Interviewer: The target is a GIY-YIG domain-containing protein from Candidatus Thorarchaeota: MKGAYVLIIRVKQPVSVQIKSLGNISFDPGEWIYIGSAMGDGSTSLENRLERHFRKDKTIYWHIDYLLDSVAELVEAIWTRSSRSIECDLVHLIDSHNDFIAGPNGFGSSDCKRGSSTHIYFYQGNNILRIVLIQSFQALGFQPSFTQDGQI

The starting nanobody, numbered sequentially, is: QVQLVESGGGLVQAGGSLRLSCAASGFTSSKYITHWYRQAPGKEREWVAAINTGNNATHYADSVKGRFTISRDNAKNTVYLQMNSLKPEDTAVYYCNVRPIWRGADPQNYWGQGTQVTVSS

The two are predicted to dock like this:
């Protein structure tokens, strides 16, 4: 199926990763989110993309793979089916939200043609993150689903 | 001009307590993450604890959980590390590190000069 997702990533201690195209990136302790989409078939389908993100022991390909190969914990994914790409709309919504702080420029943005600077964000709000993300999908007209193991 | 000043270090017997302070000045934002790190002679710098000044979320290294408490006083722009049940293994120079939270760029790291903590057996 085609659609978009948000990964919820818990960082319990400072993490530094060397990302080939971005250099050394430091992630502070807290909750991080990664915004992505899967608009293809087979390995680029939503089902396979989410399963792959939760799988350990994978070849590093995307920027997010470097972080997920670290001690950072992928806790949950929030996702929706969509026949059109909404990844950039989600990024713009999150970027305008006061409780989300943009991560490194160029992180994951190759999938967004509308000039988004990053697809990874640090959460510093007091509300429950899942609820804030549900509201973000609903603002775009979607009712999201959840997975804690990548199976949908 | 950003400045970080650590204080509160000293000599203490095992089982004792100390409170470290990190006073920050010169920041244009009140939203940043303060870390404590420590370094014993001949060892790599080790992360100890962090507080997010935006939401007061706290995080601790496993080696100090339950013994150390990080907190802040917004009025004084000061972060504290309360260290209880001190052990000889806690002997180190303790450094405060601050990372402002910025849109789109890696946060700039600011470091204090450190304060010595010595725990005798």
């Amino acid at each position: 199926m085609k659609g978009a997702y948000v990964l919820i990533i818990r960082v319990k201690q400072p993490v530094s990763v060397q990302i080939k195209s971005l250099g050394n990136i430091s992630f502070d302790p807290g909750e991080w989110i990664y915004i992505g989409s899967a608009m293809g078939d087979g390995s680029t389908s939503l089902e396979n993309r989410l399963e792959r993100h939760f799988r350990k022991d994978k070849t590093i390909y995307w920027h997010i793979d470097y972080l997920l190969d670290s001690v950072a914990e992928l806790v949950e994914a929030i996702w929706t089916r969509s026949s059109r790409s909404i990844e950039c709309d989600l990024v713009h919504l999150i970027d305008s939200h006061n409780d989300f702080i943009a991560g490194p420029n160029g992180f994951g943005s190759s999938d967004c043609k509308r000039g988004s600077s990053t697809h990874i964000y640090f959460y510093q709000g007091n509300n429950i993150l899942r609820i804030v993300l549900i509201q973000s999908f609903q603002a775009l007209g979607f009712q999201p689903s959840f997975t804690q193991d990548g199976q949908i | 001009q950003v400045q970080l000043v650590e204080s509160g270090g000293g000599l203490v017997q095992a089982g004792g307590s100390l409170r470290l302070s990190c006073a920050a000045s010169g920041f244009t934002s009140s939203k940043y993450i303060t870390h404590w790190y420590r370094q014993a002679p001949g060892k790599e710098r080790e992360w100890v604890a962090a507080i997010n000044t935006g939401n007061n979320a706290t995080h601790y290294a496993d080696s100090v959980k339950g013994r150390f408490t990080i907190s802040r006083d917004n009025a004084k722009n000061t972060v504290y590390l309360q260290m209880n049940s001190l052990k000889p293994e806690d002997t180190a120079v303790y450094y405060c590190n601050v990372r402002p939270i910025w849109r789109g760029a890696d946060p700039q790291n600011y470091w204090g000069q450190g304060t010595q903590v010595t725990v005798s057996s």

Designer: Every structure and binding outcome here is predicted rather than measured.

Interviewer: Binder N55 hydrogen-bonds to the target backbone at Q124 and G125, and R99 forms a salt bridge with target D28. Does N55T with R99Y help or hurt?

Designer: It hurts predicted binding badly, leaving no reliable pose. Losing the positive charge beside target D28 may contribute, but neither mutation is isolated.

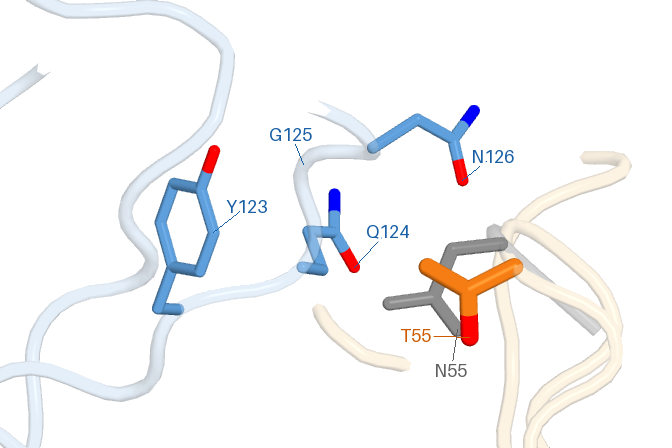
N55T beside target Y123 through N126, with the old side chain gray, the new one orange and target residues blue. Each close-up shows one of several predicted models, with close polar atoms joined by dashes; the text follows the consensus of the predictions, so the two can differ.

Interviewer: Next come K31N, G54K and P100E. Binder K31 and G54 graze target Q124, while P100 has no consistent partner. Tighter, looser or the same?

Designer: Tighter in the prediction, so this variant becomes the incumbent. N31 hydrogen-bonds to target Q124. K54 lies against that glutamine, bonds to the target's N98 backbone and pairs with its D99. E100 stays unengaged, so the new polar contacts are the likelier explanation.

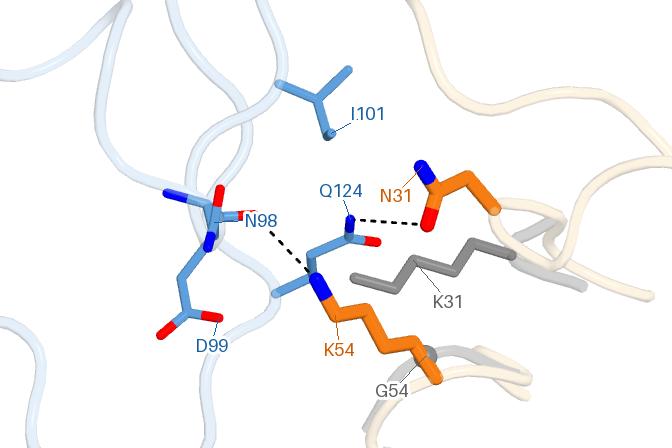
G54K and K31N with target N98, D99, I101 and Q124.

Interviewer: Binder H35 hydrogen-bonds to target D28, K54 pairs with target D99, and G104 bonds through its backbone to target A102 and N105. Would skipping a variant with H35K, K54E and G104H mean missing a better binder?

Designer: No, predicted binding falls sharply, and the pose is uncertain. Glutamate could repel target D99, and histidine could crowd the glycine's close approach.

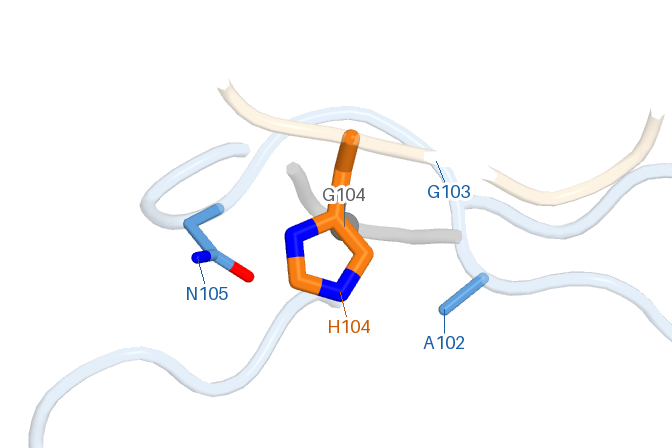
G104H overlaid on the incumbent's pose, with target A102, G103 and N105.

Interviewer: Binder H59 rests on target P29, and binder I101 on the target's I101 and F122. Does H59K with I101M leave binding intact?

Designer: No, modelled binding is severely impaired. With no dependable pose, contacts cannot tell us why.

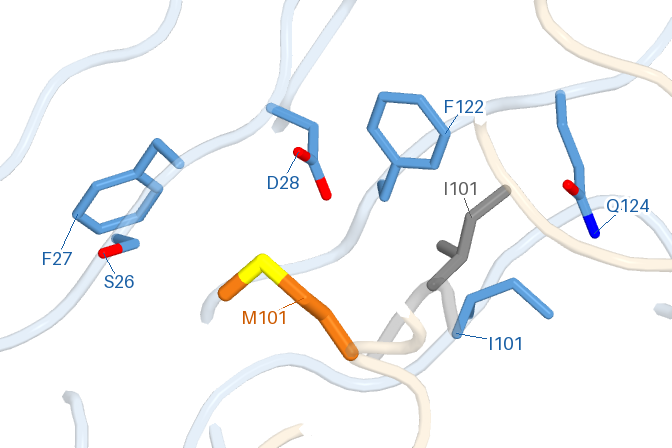
Binder I101M overlaid on the incumbent's pose, near target D28, I101 and F122.

Interviewer: In CDR1, I33 leans on target D28, and in CDR3, G104 makes those backbone bonds. If I33T and G104R were the only differences, would binding stay the same?

Designer: No, it is predicted to decrease. T33 adds a hydrogen bond to target D28, but R104 loses the backbone bonds and only brushes target N105. This turn may need glycine's small size and flexibility.

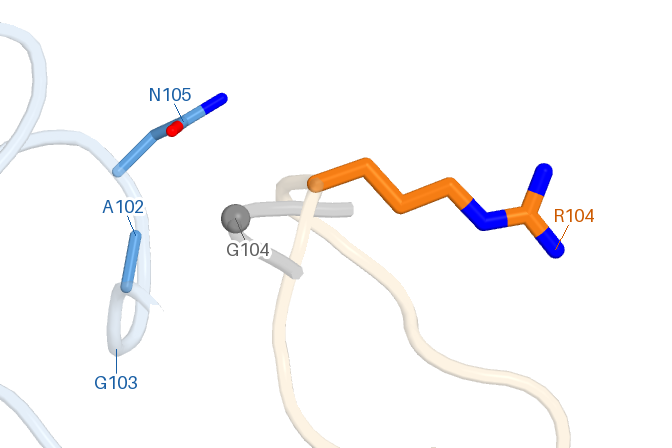
G104R with target A102, G103 and N105.

Interviewer: Binder N31, H59 and R99 contact target Q124, P29 and D28, respectively. Do N31H, H59F and R99K together improve or worsen binding?

Designer: Neither; the prediction is about level, and the incumbent stays. H31 keeps the hydrogen bond and K99 the salt bridge, which plausibly explains the tolerance. F59 extends its packing to target K12 and G30, while binder W47 loses target P29.

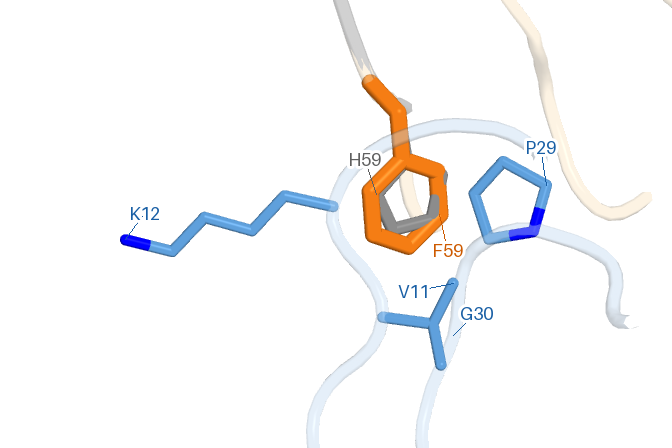
H59F with target K12, P29 and G30.

Interviewer: Take H35Y, K54N and G104T, where the old residues bond to target D28, N98 and A102, respectively. Does that help or hurt?

Designer: It hurts predicted binding. Y35 still bonds to target D28 and reaches P14, but N54 loses target N98 and D99, and T104 has no lasting contact. Asparagine lacks lysine's reach and charge, and branched threonine may distort the turn.

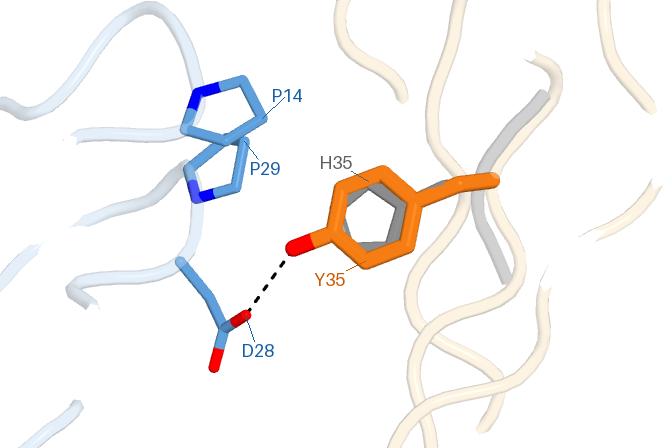
H35Y with target P14, D28 and P29.

Interviewer: Within CDR2, K54 reaches target N98 and D99, N55 bonds to target Q124's backbone, and H59 touches target P29. What is your verdict on K54N, N55R and H59N?

Designer: Much looser, as modelled. N54 scarcely meets the target, and R55 lies along target Q124 through N126 without the backbone bond. N59 retains target P29. Extra packing apparently cannot replace the lost polar contacts.

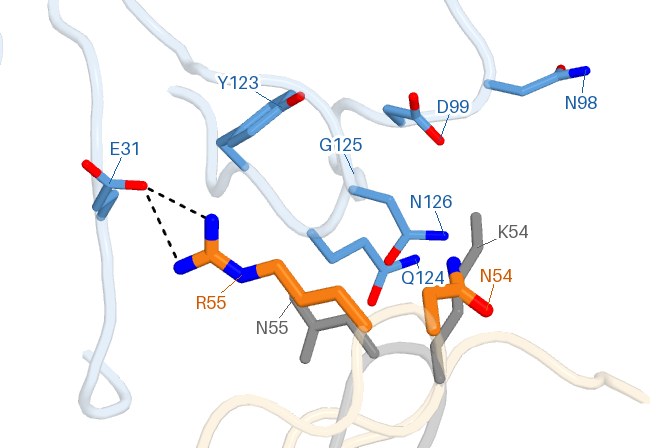
N55R and K54N near target N98, D99 and Q124 through N126.

Interviewer: K54S and H59M replace that same lysine by target N98 and histidine on target P29. Would dropping this variant cost us a better binder?

Designer: No, computed binding declines steeply. S54 bonds to target Q124 but gives up N98 and D99, while M59 packs against target K12 and P29. Binder R99 also loses its packing on target D28. Every variant replacing K54 so far fares worse, suggesting the lysine matters, though it never changes alone.

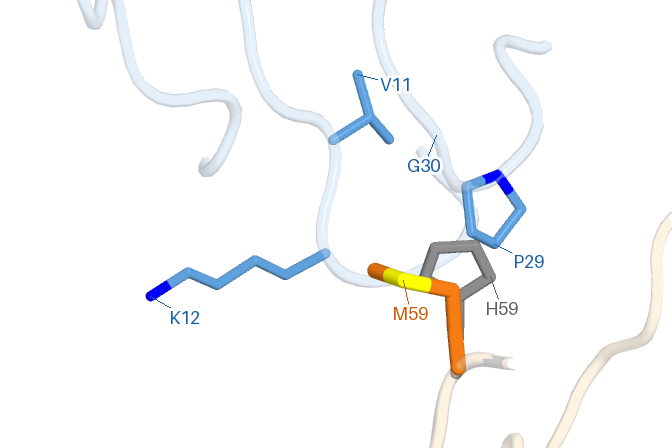
H59M with target K12, P29 and G30.

Interviewer: Binder I33 sits against target D28, and W102 skims target I101 and A102. Does I33V with W102I leave binding intact?

Designer: Yes, and predicted binding improves, making this the incumbent. V33 still packs against target D28, and I102 remains peripheral. Binder R99 and D106 gain hydrogen bonds to target S26. The smaller side chains may let CDR3 settle against that strand, but I can't divide the credit.

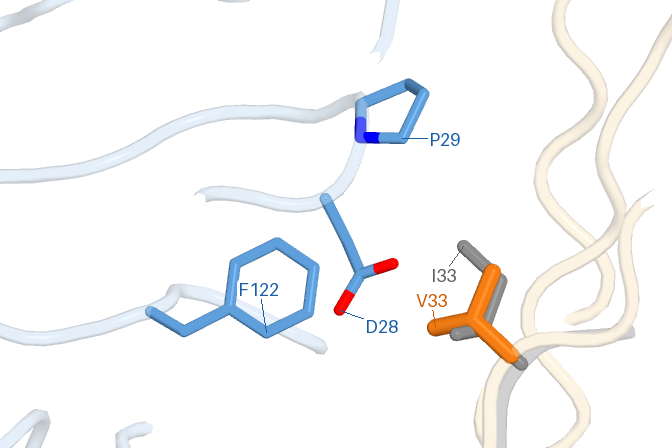
I33V with target D28, P29 and F122.

Interviewer: Now binder N31 bonds to target Q124, R103 forms a salt bridge with target D95, and G104 pairs backbones with target A102 and N105. With only N31H, R103V and G104Q changed, would binding remain the same?

Designer: No, it is expected to drop greatly. H31 keeps its bond, but V103 loses target D95, Q104 disengages, and binder D106 releases target S26. Since N31H appears in an earlier neutral variant, the CDR3 mutations are the likelier cause.

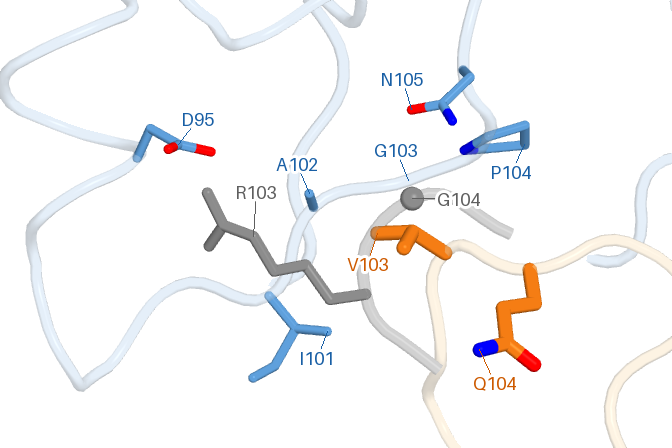
R103V and G104Q with target D95 and I101 through N105.

Interviewer: Binder N52 hydrogen-bonds to target Q124, and A105 lightly touches target G103 and P104. Does N52D with A105S improve or worsen binding?

Designer: It looks neutral in the prediction, so neither is carried forward. D52 keeps the bond and adds packing on target Q124, while S105 stays marginal. Both resemble the old residues in size, which probably limits disruption.

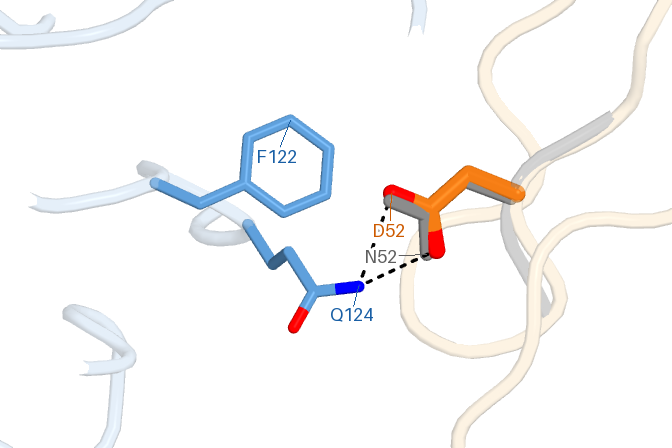
N52D with target F122 and Q124.

Interviewer: Binder V33 meets target D28, A50 grazes target P29, and R103 holds target D95 and I101. Do V33T, A50T and R103A help or hurt?

Designer: They hurt modelled binding. T33 bonds to target D28 and T50 packs against target P29, but binder H35 loses both partners, and A103 cannot reach target D95. The threonines may displace existing contacts while alanine removes a charged anchor.

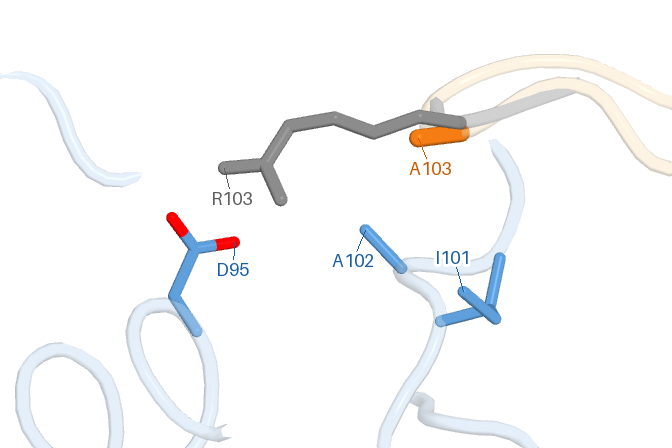
R103A with target D95, I101 and A102.

Interviewer: Binder A50 borders target P29, while N52 and N55 bond to the target's Q124 loop. Is A50D, N52W and N55P tighter, looser or the same?

Designer: Far looser by prediction, with no trustworthy pose. Bulky tryptophan and rigid proline might disrupt CDR2's hydrogen bonds, and the aspartate might be unfavorably buried.

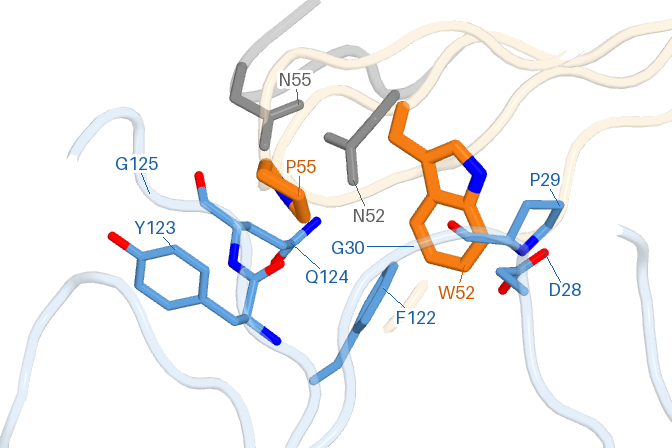
N55P and N52W overlaid on the incumbent's pose, near target P29 and F122 through G125.

Interviewer: Binder V33 and R99 both contact target D28, and R99 also bonds to target S26. Would leaving out V33S with R99N mean overlooking a better binder?

Designer: No, predicted binding declines. N99 hydrogen-bonds to target D28 but cannot form a salt bridge, S33 hardly reaches it, and the bonds to target S26 vanish. That fits a need for a long, positive side chain at 99, though serine may share the blame.

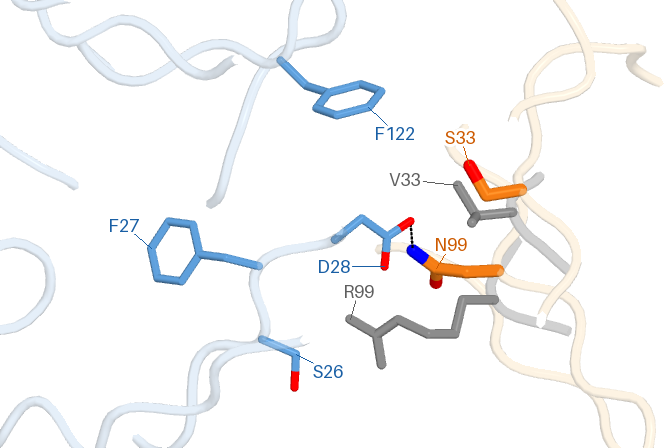
R99N and V33S with target S26, D28 and F122.

Interviewer: Which design comes out best overall?

Designer: The one carrying K31N, I33V, G54K, P100E and W102I, which has a confidently modelled interface and is predicted to bind better than the start: QVQLVESGGGLVQAGGSLRLSCAASGFTSSNYVTHWYRQAPGKEREWVAAINTKNNATHYADSVKGRFTISRDNAKNTVYLQMNSLKPEDTAVYYCNVREIIRGADPQNYWGQGTQVTVSS

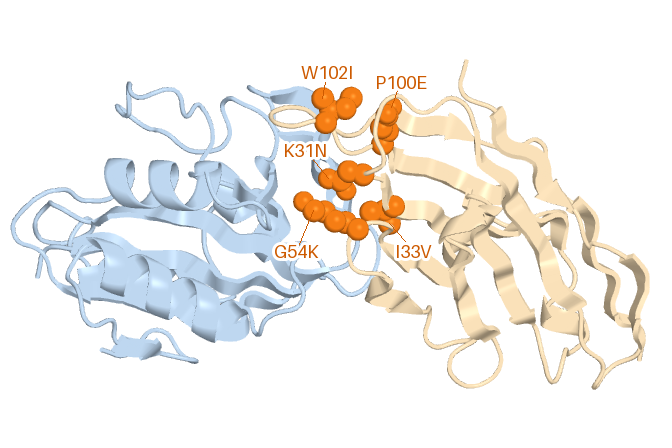
The final complex, with the target pale blue, the binder pale orange and side chains that differ from the start as orange spheres.

Interviewer: What does this target want from a binder?

Designer: The predictions favor long, positive side chains facing its aspartates: arginine or lysine at binder 99 for target D28, and R103 for target D95. Binder K54 bonds to the target's N98 backbone, though its salt bridge to target D99 comes and goes.

They also favor hydrogen-bonding residues at binder 31, 52 and 55 around target Q124, H35 beside target D28, D106 at target S26, and glycine at 104 for backbone pairing. Binder V33, W47, H59 and I101 supply packing, with phenylalanine apparently tolerated at 59.

Because the mutations come in groups, each preference is an inference. Still, the predictions argue against removing those positive charges, replacing binder N55, putting a small polar residue at 33, or adding a side chain at 104.